User: The target is chorismate mutase from Bacteroidota.

Target sequence: MKKGLIITGMLLAGLVNANAQTQTAPKQDTLTMFRGKINQLDKEIVHLLGERMAAARAIGTYKMNHKIEVTQSARFNEVLQKAISQGKEEGLSEEFIKALYEDIHKESIRQQEALKQ

Starting minibinder: SPRATSDEAEAALAPLFDGMEELFAAAKANPGMSEEEFARRFQEAKQRALGDSEDLNRAFEDLKEDIFDEFDEMLDGGNVKRLFRAAMSQ

A model of the two together, with the target as the first chain:
């Protein structure tokens, strides 16, 4: 049977709509709460990226002081493969993680290179 | 606020890395350094740089594996790497 479709329909339209409004739509307070949680998660994401860039700057300063090149290639590939594996456990596609970590890597290198100025 | 800013974390990590460099050099000069002595001196370096700040110690824990991976790649020798790995796993 179609889901009471008719949703019970209907009339039908009047009665079904009343039922649907009463039982199917989340309350406005609930939607506001989910928006608050997303905003908090966004703040956490940006904060963690900021912490990561702080580490990049501190490591860059250490490398400069010890005449170590700001290095890119093999280390990044290891980080990326670990992130892909972790992202899979979180339901994130490999393609998304690759793009994300390439941008994180570019910003990290940009900040480390800026220390030479 | 309640969490370290990017600048505050950077400022604390720099002296931590300086203390780690001193410890790495000491371990290289003393191949007989025990894991216990290395770990004790590593914790002293952390305490000096981060103190009892919950915010800074949390920032270190968030970054711990990344810091480990960078320094493990830069370290050159089995004994210092072994001691460092042992200390960072605690």
């Amino acid at each position: 049977m179609k889901k009471g479709l008719i949703i019970t329909g209907m009339l039908l339209a009047g009665l079904v709509n009343a039922n649907a409004q009463t039982q199917t739509a989340p309350k406005q307070d609930t939607l506001t709460m989910f928006r608050g949680k997303i905003n908090q998660l966004d703040k956490e994401i940006v904060h963690l990226l900021g912490e990561r860039m702080a580490a990049a700057r501190a490591i860059g300063t250490y490398k400069m002081n010890h005449k170590i090149e700001v290095t890119q290639s093999a280390r990044f590939n290891e980080v990326l493969q670990k992130a892909i594996s972790q992202g899979k456990e979180e339901g994130l596609s490999e393609e998304f993680i690759k793009a994300l970590y390439e941008d994180i890597h570019k910003e990290s290198i940009r900040q480390q290179e800026a220390l030479k100025q | 606020s309640p969490r370290a800013t990017s600048d505050e974390a950077e400022a604390a990590l720099a002296p931590l890395f300086d203390g780690m460099e001193e410890l790495f050099a000491a371990a290289k000069a003393n191949p007989g350094m025990s894991e216990e002595e290395f770990a004790r001196r590593f914790q002293e370096a952390k305490q000096r740089a981060l103190g009892d700040s919950e915010d800074l110690n949390r920032a270190f824990e968030d970054l711990k594996e990344d810091i480990f991976d960078e320094f493990d790649e830069m370290l050159d020798g089995g004994n210092v790497k072994r001691l460092f790995r042992a200390a960072m796993s605690q």

All structures and binding effects here are predictions, not measurements.

The binder's Glu21 lies against the target's Tyr62 and hydrogen-bonds to its His66. What does E21D do?

Model: This mutant is expected to be a stronger binder, and it becomes the parent. Asp21 still touches Tyr62 and hydrogen-bonds to both Tyr62 and His66, while binder Arg3 gains a hydrogen bond to target His47. The shorter side chain probably places its carboxylate better between the two rings.

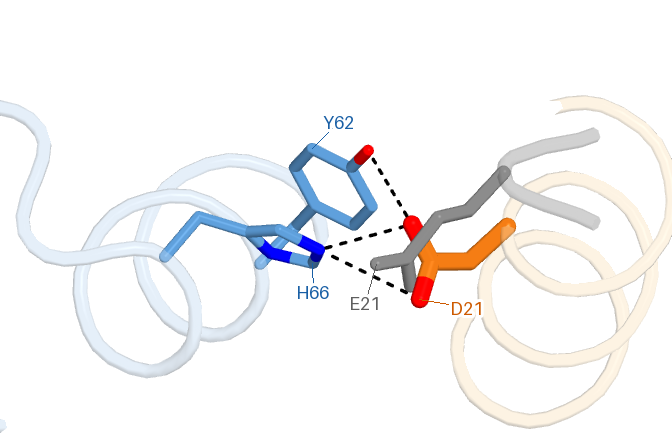
E21D beside target Tyr62 and His66, with the old side chain gray, the new one orange and target residues blue. Only one of the repeated predictions is pictured each time, with dashes for its possible hydrogen bonds; some don't hold up in repeat predictions, and the text doesn't count them.

User: What about S6E? Ser6 hydrogen-bonds to the target's Arg57 and Gly50 backbone.

Model: A weaker binder than the parent is expected. Glu6 trades those bonds for one to target His47 and rests against Gly50 and Glu51, while binder Arg3 loses its hold on target Glu44 and His47. A long, acidic side chain may fit poorly so near Glu51.

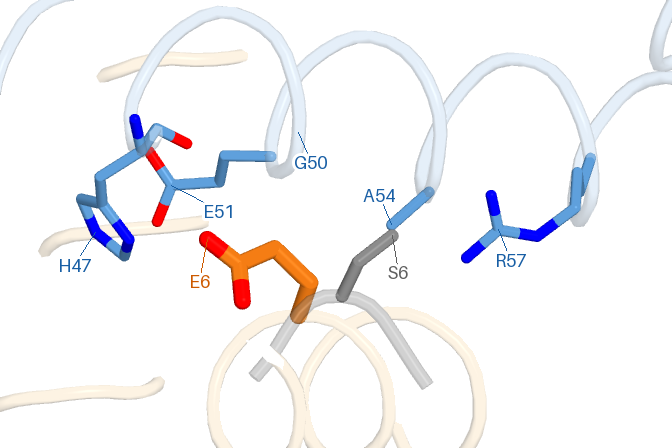
S6E with target His47, Gly50, Glu51, Ala54 and Arg57.

User: In R3K/F71I, the original Arg3 pairs with target Glu44 and bonds to His47, and Phe71 touches target Tyr62. How does it fare?

Model: It is expected to be a far weaker binder. No reliable binding arrangement emerges, so there are no new contacts to interpret, and neither substitution can be blamed alone.

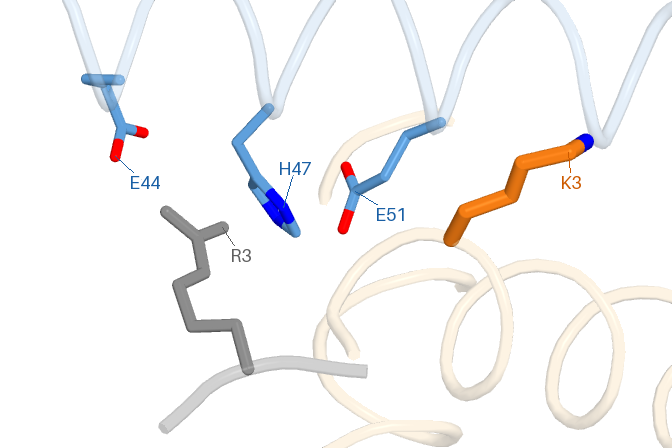
R3K laid onto the parent's pose, near target Glu44, His47 and Glu51.

User: And P15R/L63F? Pro15 has no steady partner, while Leu63 sits against target Glu51 and Ala55.

Model: Predicted binding is about the same, so the parent stays. Arg15 finds no partner either, and Phe63 meets target Glu51 and Arg52. Other contacts drop out, including the salt bridge from binder Asp7 to target Arg57, perhaps offsetting anything the ring adds.

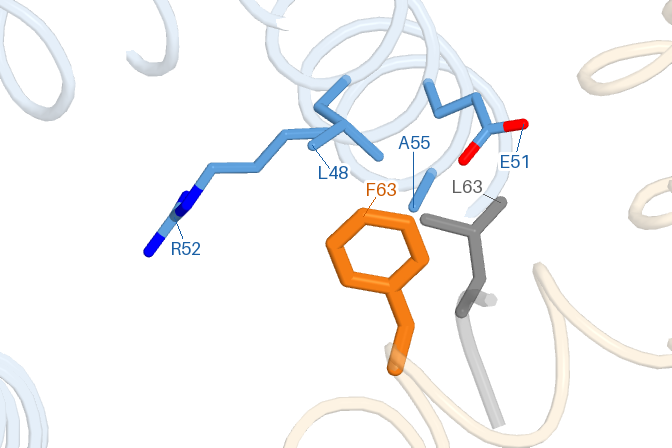
L63F among target Leu48, Glu51, Arg52 and Ala55.

User: Phe17, in the binder's first helix, covers target Ala58, Ile59 and Tyr62. What happens with F17M?

Model: The mutant is expected to be a much weaker binder, and it cannot be placed on the target with confidence. Methionine is also hydrophobic, so this patch seems to need the bulk or rigid shape of the ring.

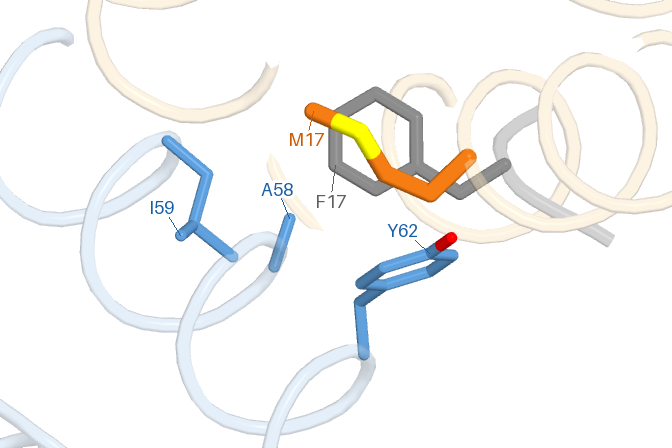
F17M with target Ala58, Ile59 and Tyr62.

User: Glu10 lies along target Ala54 and forms a salt bridge with Arg57. What of E10T?

Model: A far weaker binder is expected here too, with no dependable model of the complex. Threonine cannot supply the salt bridge, and its branching next to the backbone may also strain the first helix.

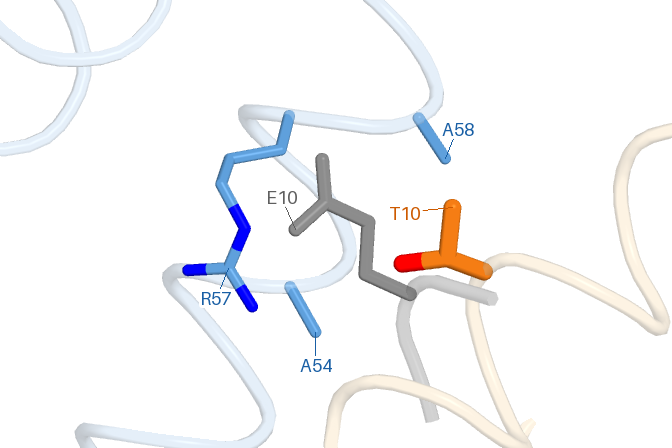
E10T with target Ala54, Arg57 and Ala58.

User: E10Y/D21L replaces that same glutamate along with Asp21, which bonds to target Tyr62 and His66. What is predicted?

Model: This mutant is expected to be a much weaker binder, and its position on the target is uncertain. Tyrosine lacks the charge to pair with Arg57, and leucine's side chain cannot hydrogen-bond. Either loss could matter, but they are not separated here.

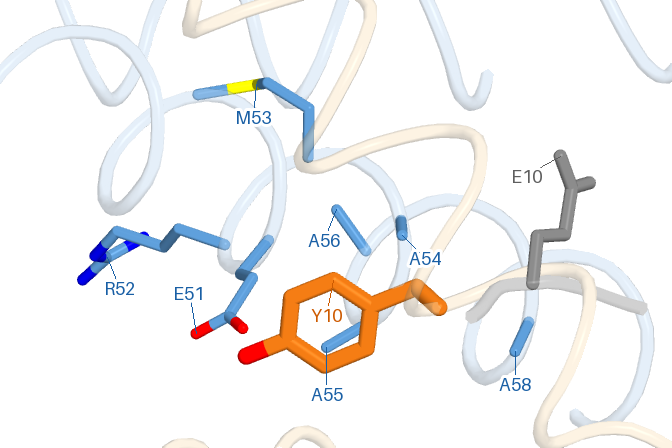
E10Y laid onto the parent's pose, near target residues including Glu51, Ala54 and Ala58.

User: Ala9 only grazes the target's Ala54. How does A9I compare?

Model: It is expected to be a stronger binder, so A9I joins E21D in the parent. Ile9 rests on target Glu51 and Ala54, plausibly filling space that alanine leaves open. Elsewhere, binder Arg3 gains a salt bridge to Glu51, and binder Glu73 loses contact with target Arg75.

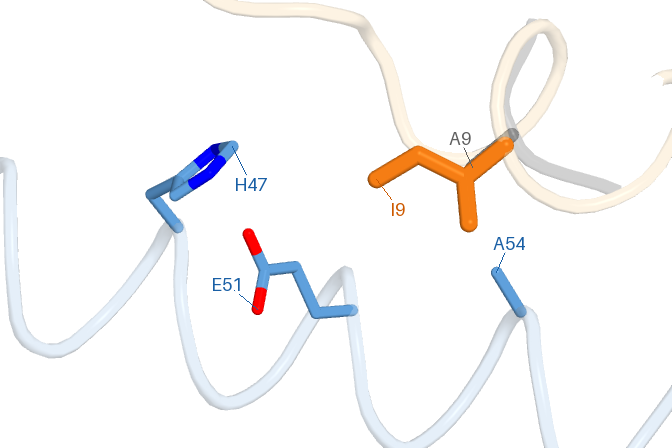
A9I beside target His47, Glu51 and Ala54.

User: Arg3 now engages target Glu44, His47 and Glu51, while the binder's Asp62 sits against the like-charged Glu51. What does R3G/D62R do?

Model: Expected binding hardly changes, and the parent is kept. Gly3 just brushes His47, whereas Arg62 touches target Leu48 and forms a salt bridge with Glu51. A loss and a gain might cancel, or both might be small.

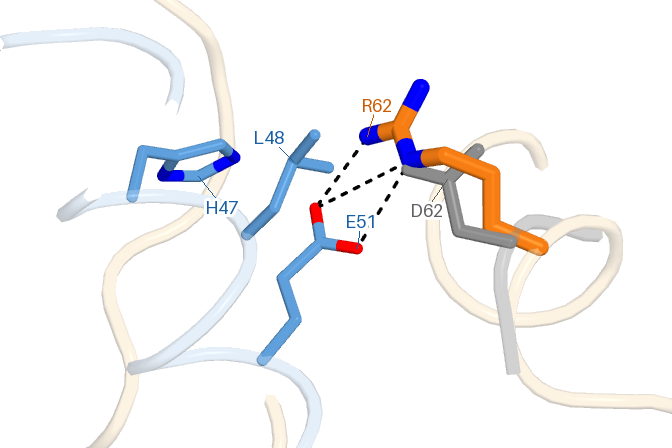
D62R from the double mutant, with target His47, Leu48 and Glu51.

User: And D62R alone, replacing that aspartate beside target Glu51?

Model: The mutant is expected to be neither a stronger nor a weaker binder, and it is not carried forward. Arg62 again reaches Leu48 and Glu51, so turning repulsion into a salt bridge brings no evident benefit, perhaps because water screens these charges. It also suggests that losing Arg3 costs little.

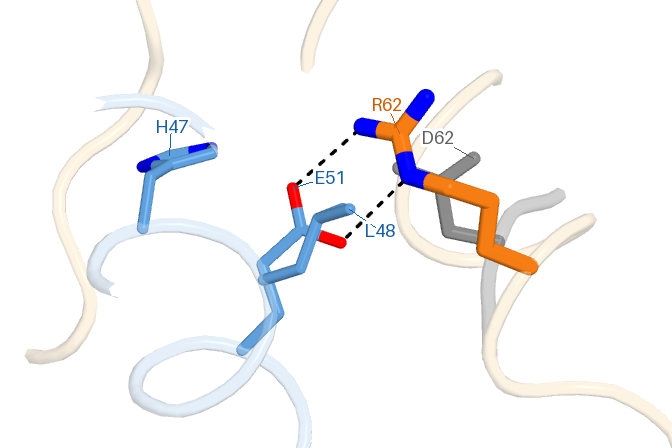
D62R alone, with target His47, Leu48 and Glu51.

User: Neither Ala14 in the first helix nor Gly77 in a binder loop consistently touches the target. What about A14V/G77D?

Model: A stronger binder is expected, and both substitutions pass into the parent. Val14 reaches target Ala58, while Asp77 makes no lasting contact. Binder Ser6 adds a backbone hydrogen bond with target Arg57, though binder Arg3 loses its bridge to Glu51 and binder Phe17 its contact with Tyr62. Valine's added nonpolar contact is a plausible cause, but no mutant isolates it.

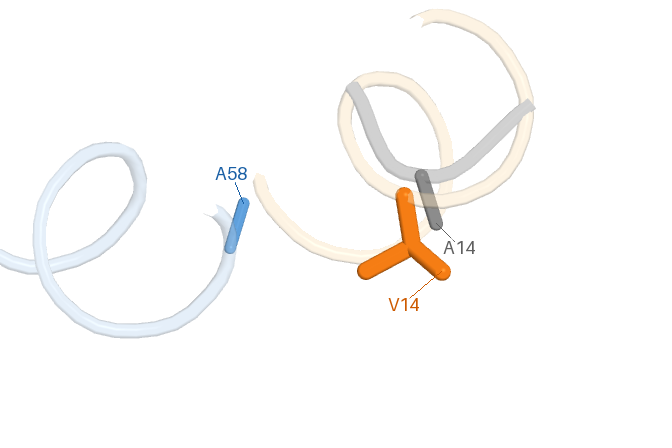
A14V beside target Ala58.

User: How does R3P/D62R fare? In this parent, Arg3 meets target Glu44 and His47, and Asp62 still adjoins target Glu51.

Model: It is expected to bind about as well as the parent, which stays. Pro3 keeps only the His47 contact, Arg62 meets target Leu48 and Glu51 as before, and binder Leu63 leaves Glu51. These charge pairs again appear to count for little.

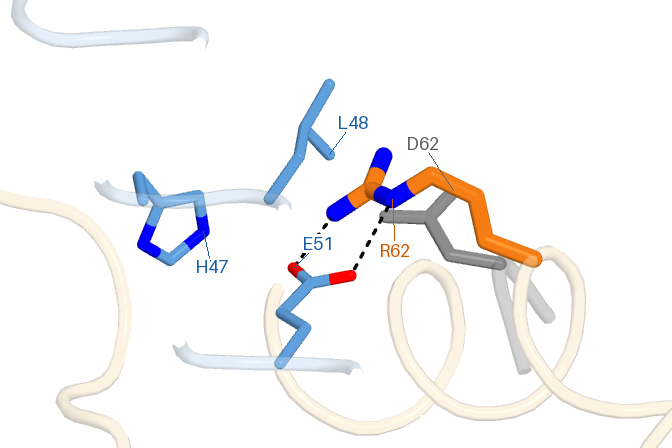
D62R from the R3P/D62R mutant, with target His47, Leu48 and Glu51.

User: What about R3Q alone, at the arginine touching target Glu44 and His47?

Model: No real change in binding is expected, so Arg3 stays. Gln3 leans on His47 without the Glu44 salt bridge. This loop position's tolerance hints that F71I is the costly part of R3K/F71I, although neither of those substitutions appears alone.

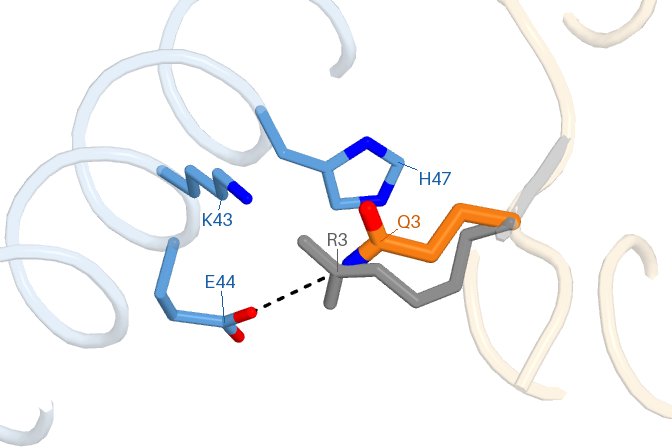
R3Q near target Lys43, Glu44 and His47.

User: Ala59, in the binder's third helix, makes glancing contact with target Glu51. What does A59E do?

Model: This one is expected to be a weaker binder. Glu59 gains a hydrogen bond to target His47 but brings its negative charge against Glu51, and binder Asp62 loses its close fit there. Repulsion and crowding probably outweigh the new bond.

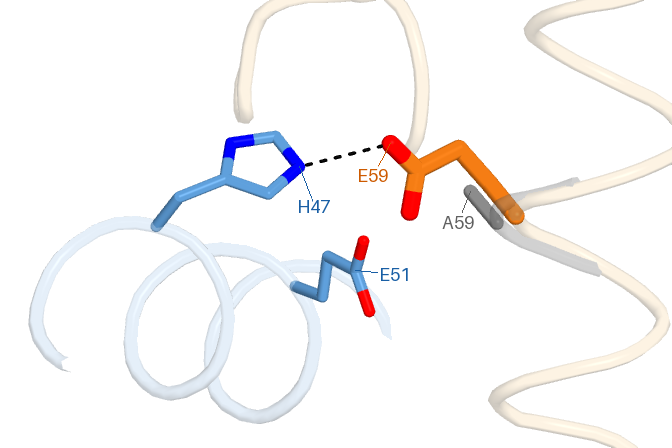
A59E beside target His47 and Glu51.

User: Phe17 currently rests on target Ala58 and Ile59. And F17P?

Model: The expectation is a far weaker binder, with no trustworthy bound structure. Proline removes the aromatic ring and likely distorts the helix. Since methionine also fares badly here, losing the ring may be enough.

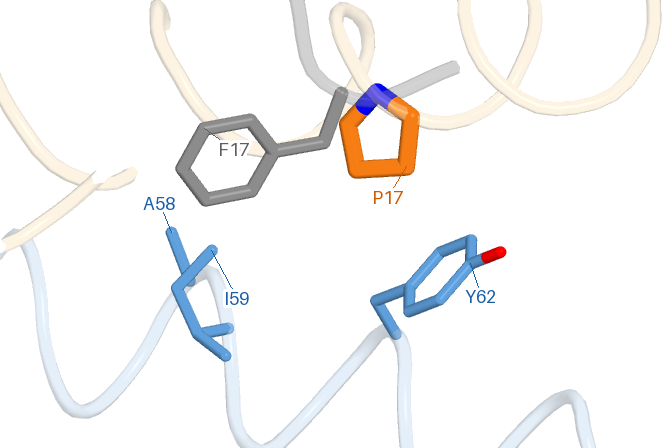
F17P with target Ala58, Ile59 and Tyr62.

User: Glu65 pairs with target Lys82 in the starting design but has no steady partner in this parent. What of E65D?

Model: Binding is expected to be essentially unchanged, and the parent stands. Asp65 is likewise unengaged, so shortening the side chain presumably disturbs little.

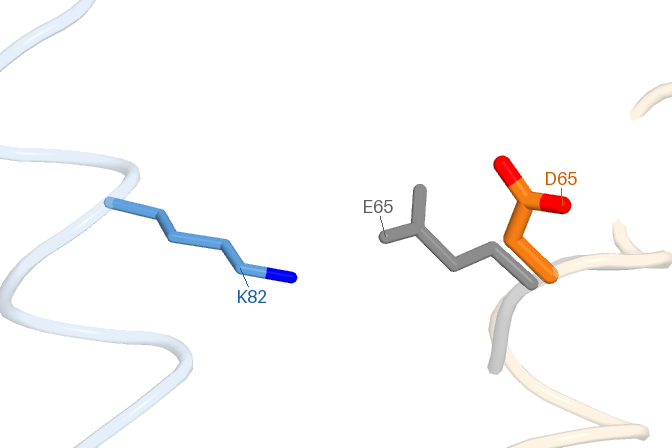
E65D with target Lys82.

User: How about E10S, at the glutamate that contacts target Ala54 and pairs with Arg57?

Model: It is expected to be a weaker binder. Ser10 keeps Ala54 but loses Arg57, while binder Phe17 regains target Tyr62. Every replacement tried for Glu10 removes the salt bridge, which probably explains the shared decline. Serine may cost less than threonine because it is unbranched.

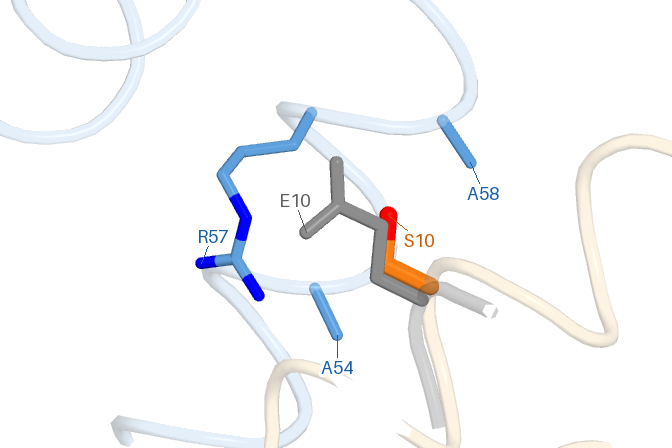
E10S with target Ala54, Arg57 and Ala58.

User: Which design comes out best overall?

Model: The parent carrying A9I/A14V/E21D/G77D, which is expected to be a far stronger binder than the start and has a confidently modelled interface.

Its sequence: SPRATSDEIEAALVPLFDGMDELFAAAKANPGMSEEEFARRFQEAKQRALGDSEDLNRAFEDLKEDIFDEFDEMLDDGNVKRLFRAAMSQ

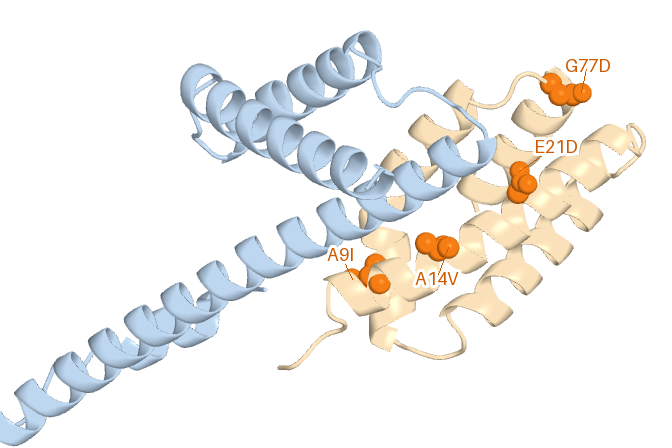
The final complex, with the target pale blue, the binder pale orange and the side chains of A9I/A14V/E21D/G77D as orange spheres.

User: What does this target want from a binder?

Model: The predictions favor a first helix that combines well-placed polar groups with nonpolar bulk. Small Ser6 fits against target Gly50, acidic Asp7 and Glu10 pair with target Arg57, and short Asp21 bonds to target Tyr62 and His66. Between them, the binder's Ile9, Leu13, Val14 and aromatic Phe17 cover the target's Ala54, Ala55, Ala58 and Ile59.

In the binder's third helix, hydrophobic Phe71 and Met74 meet the patch around target Tyr62, while acidic Asp66 and Glu70 pair with target Arg75, and Glu70 also with Lys63. No mutant isolates their contributions.

Binder positions 3, 62 and 65 tolerate several changes without predicted gain. The predictions argue against replacing Glu10 or Phe17, probably Phe71 too, and against putting glutamate at binder position 6 or 59, close to the target's Glu51.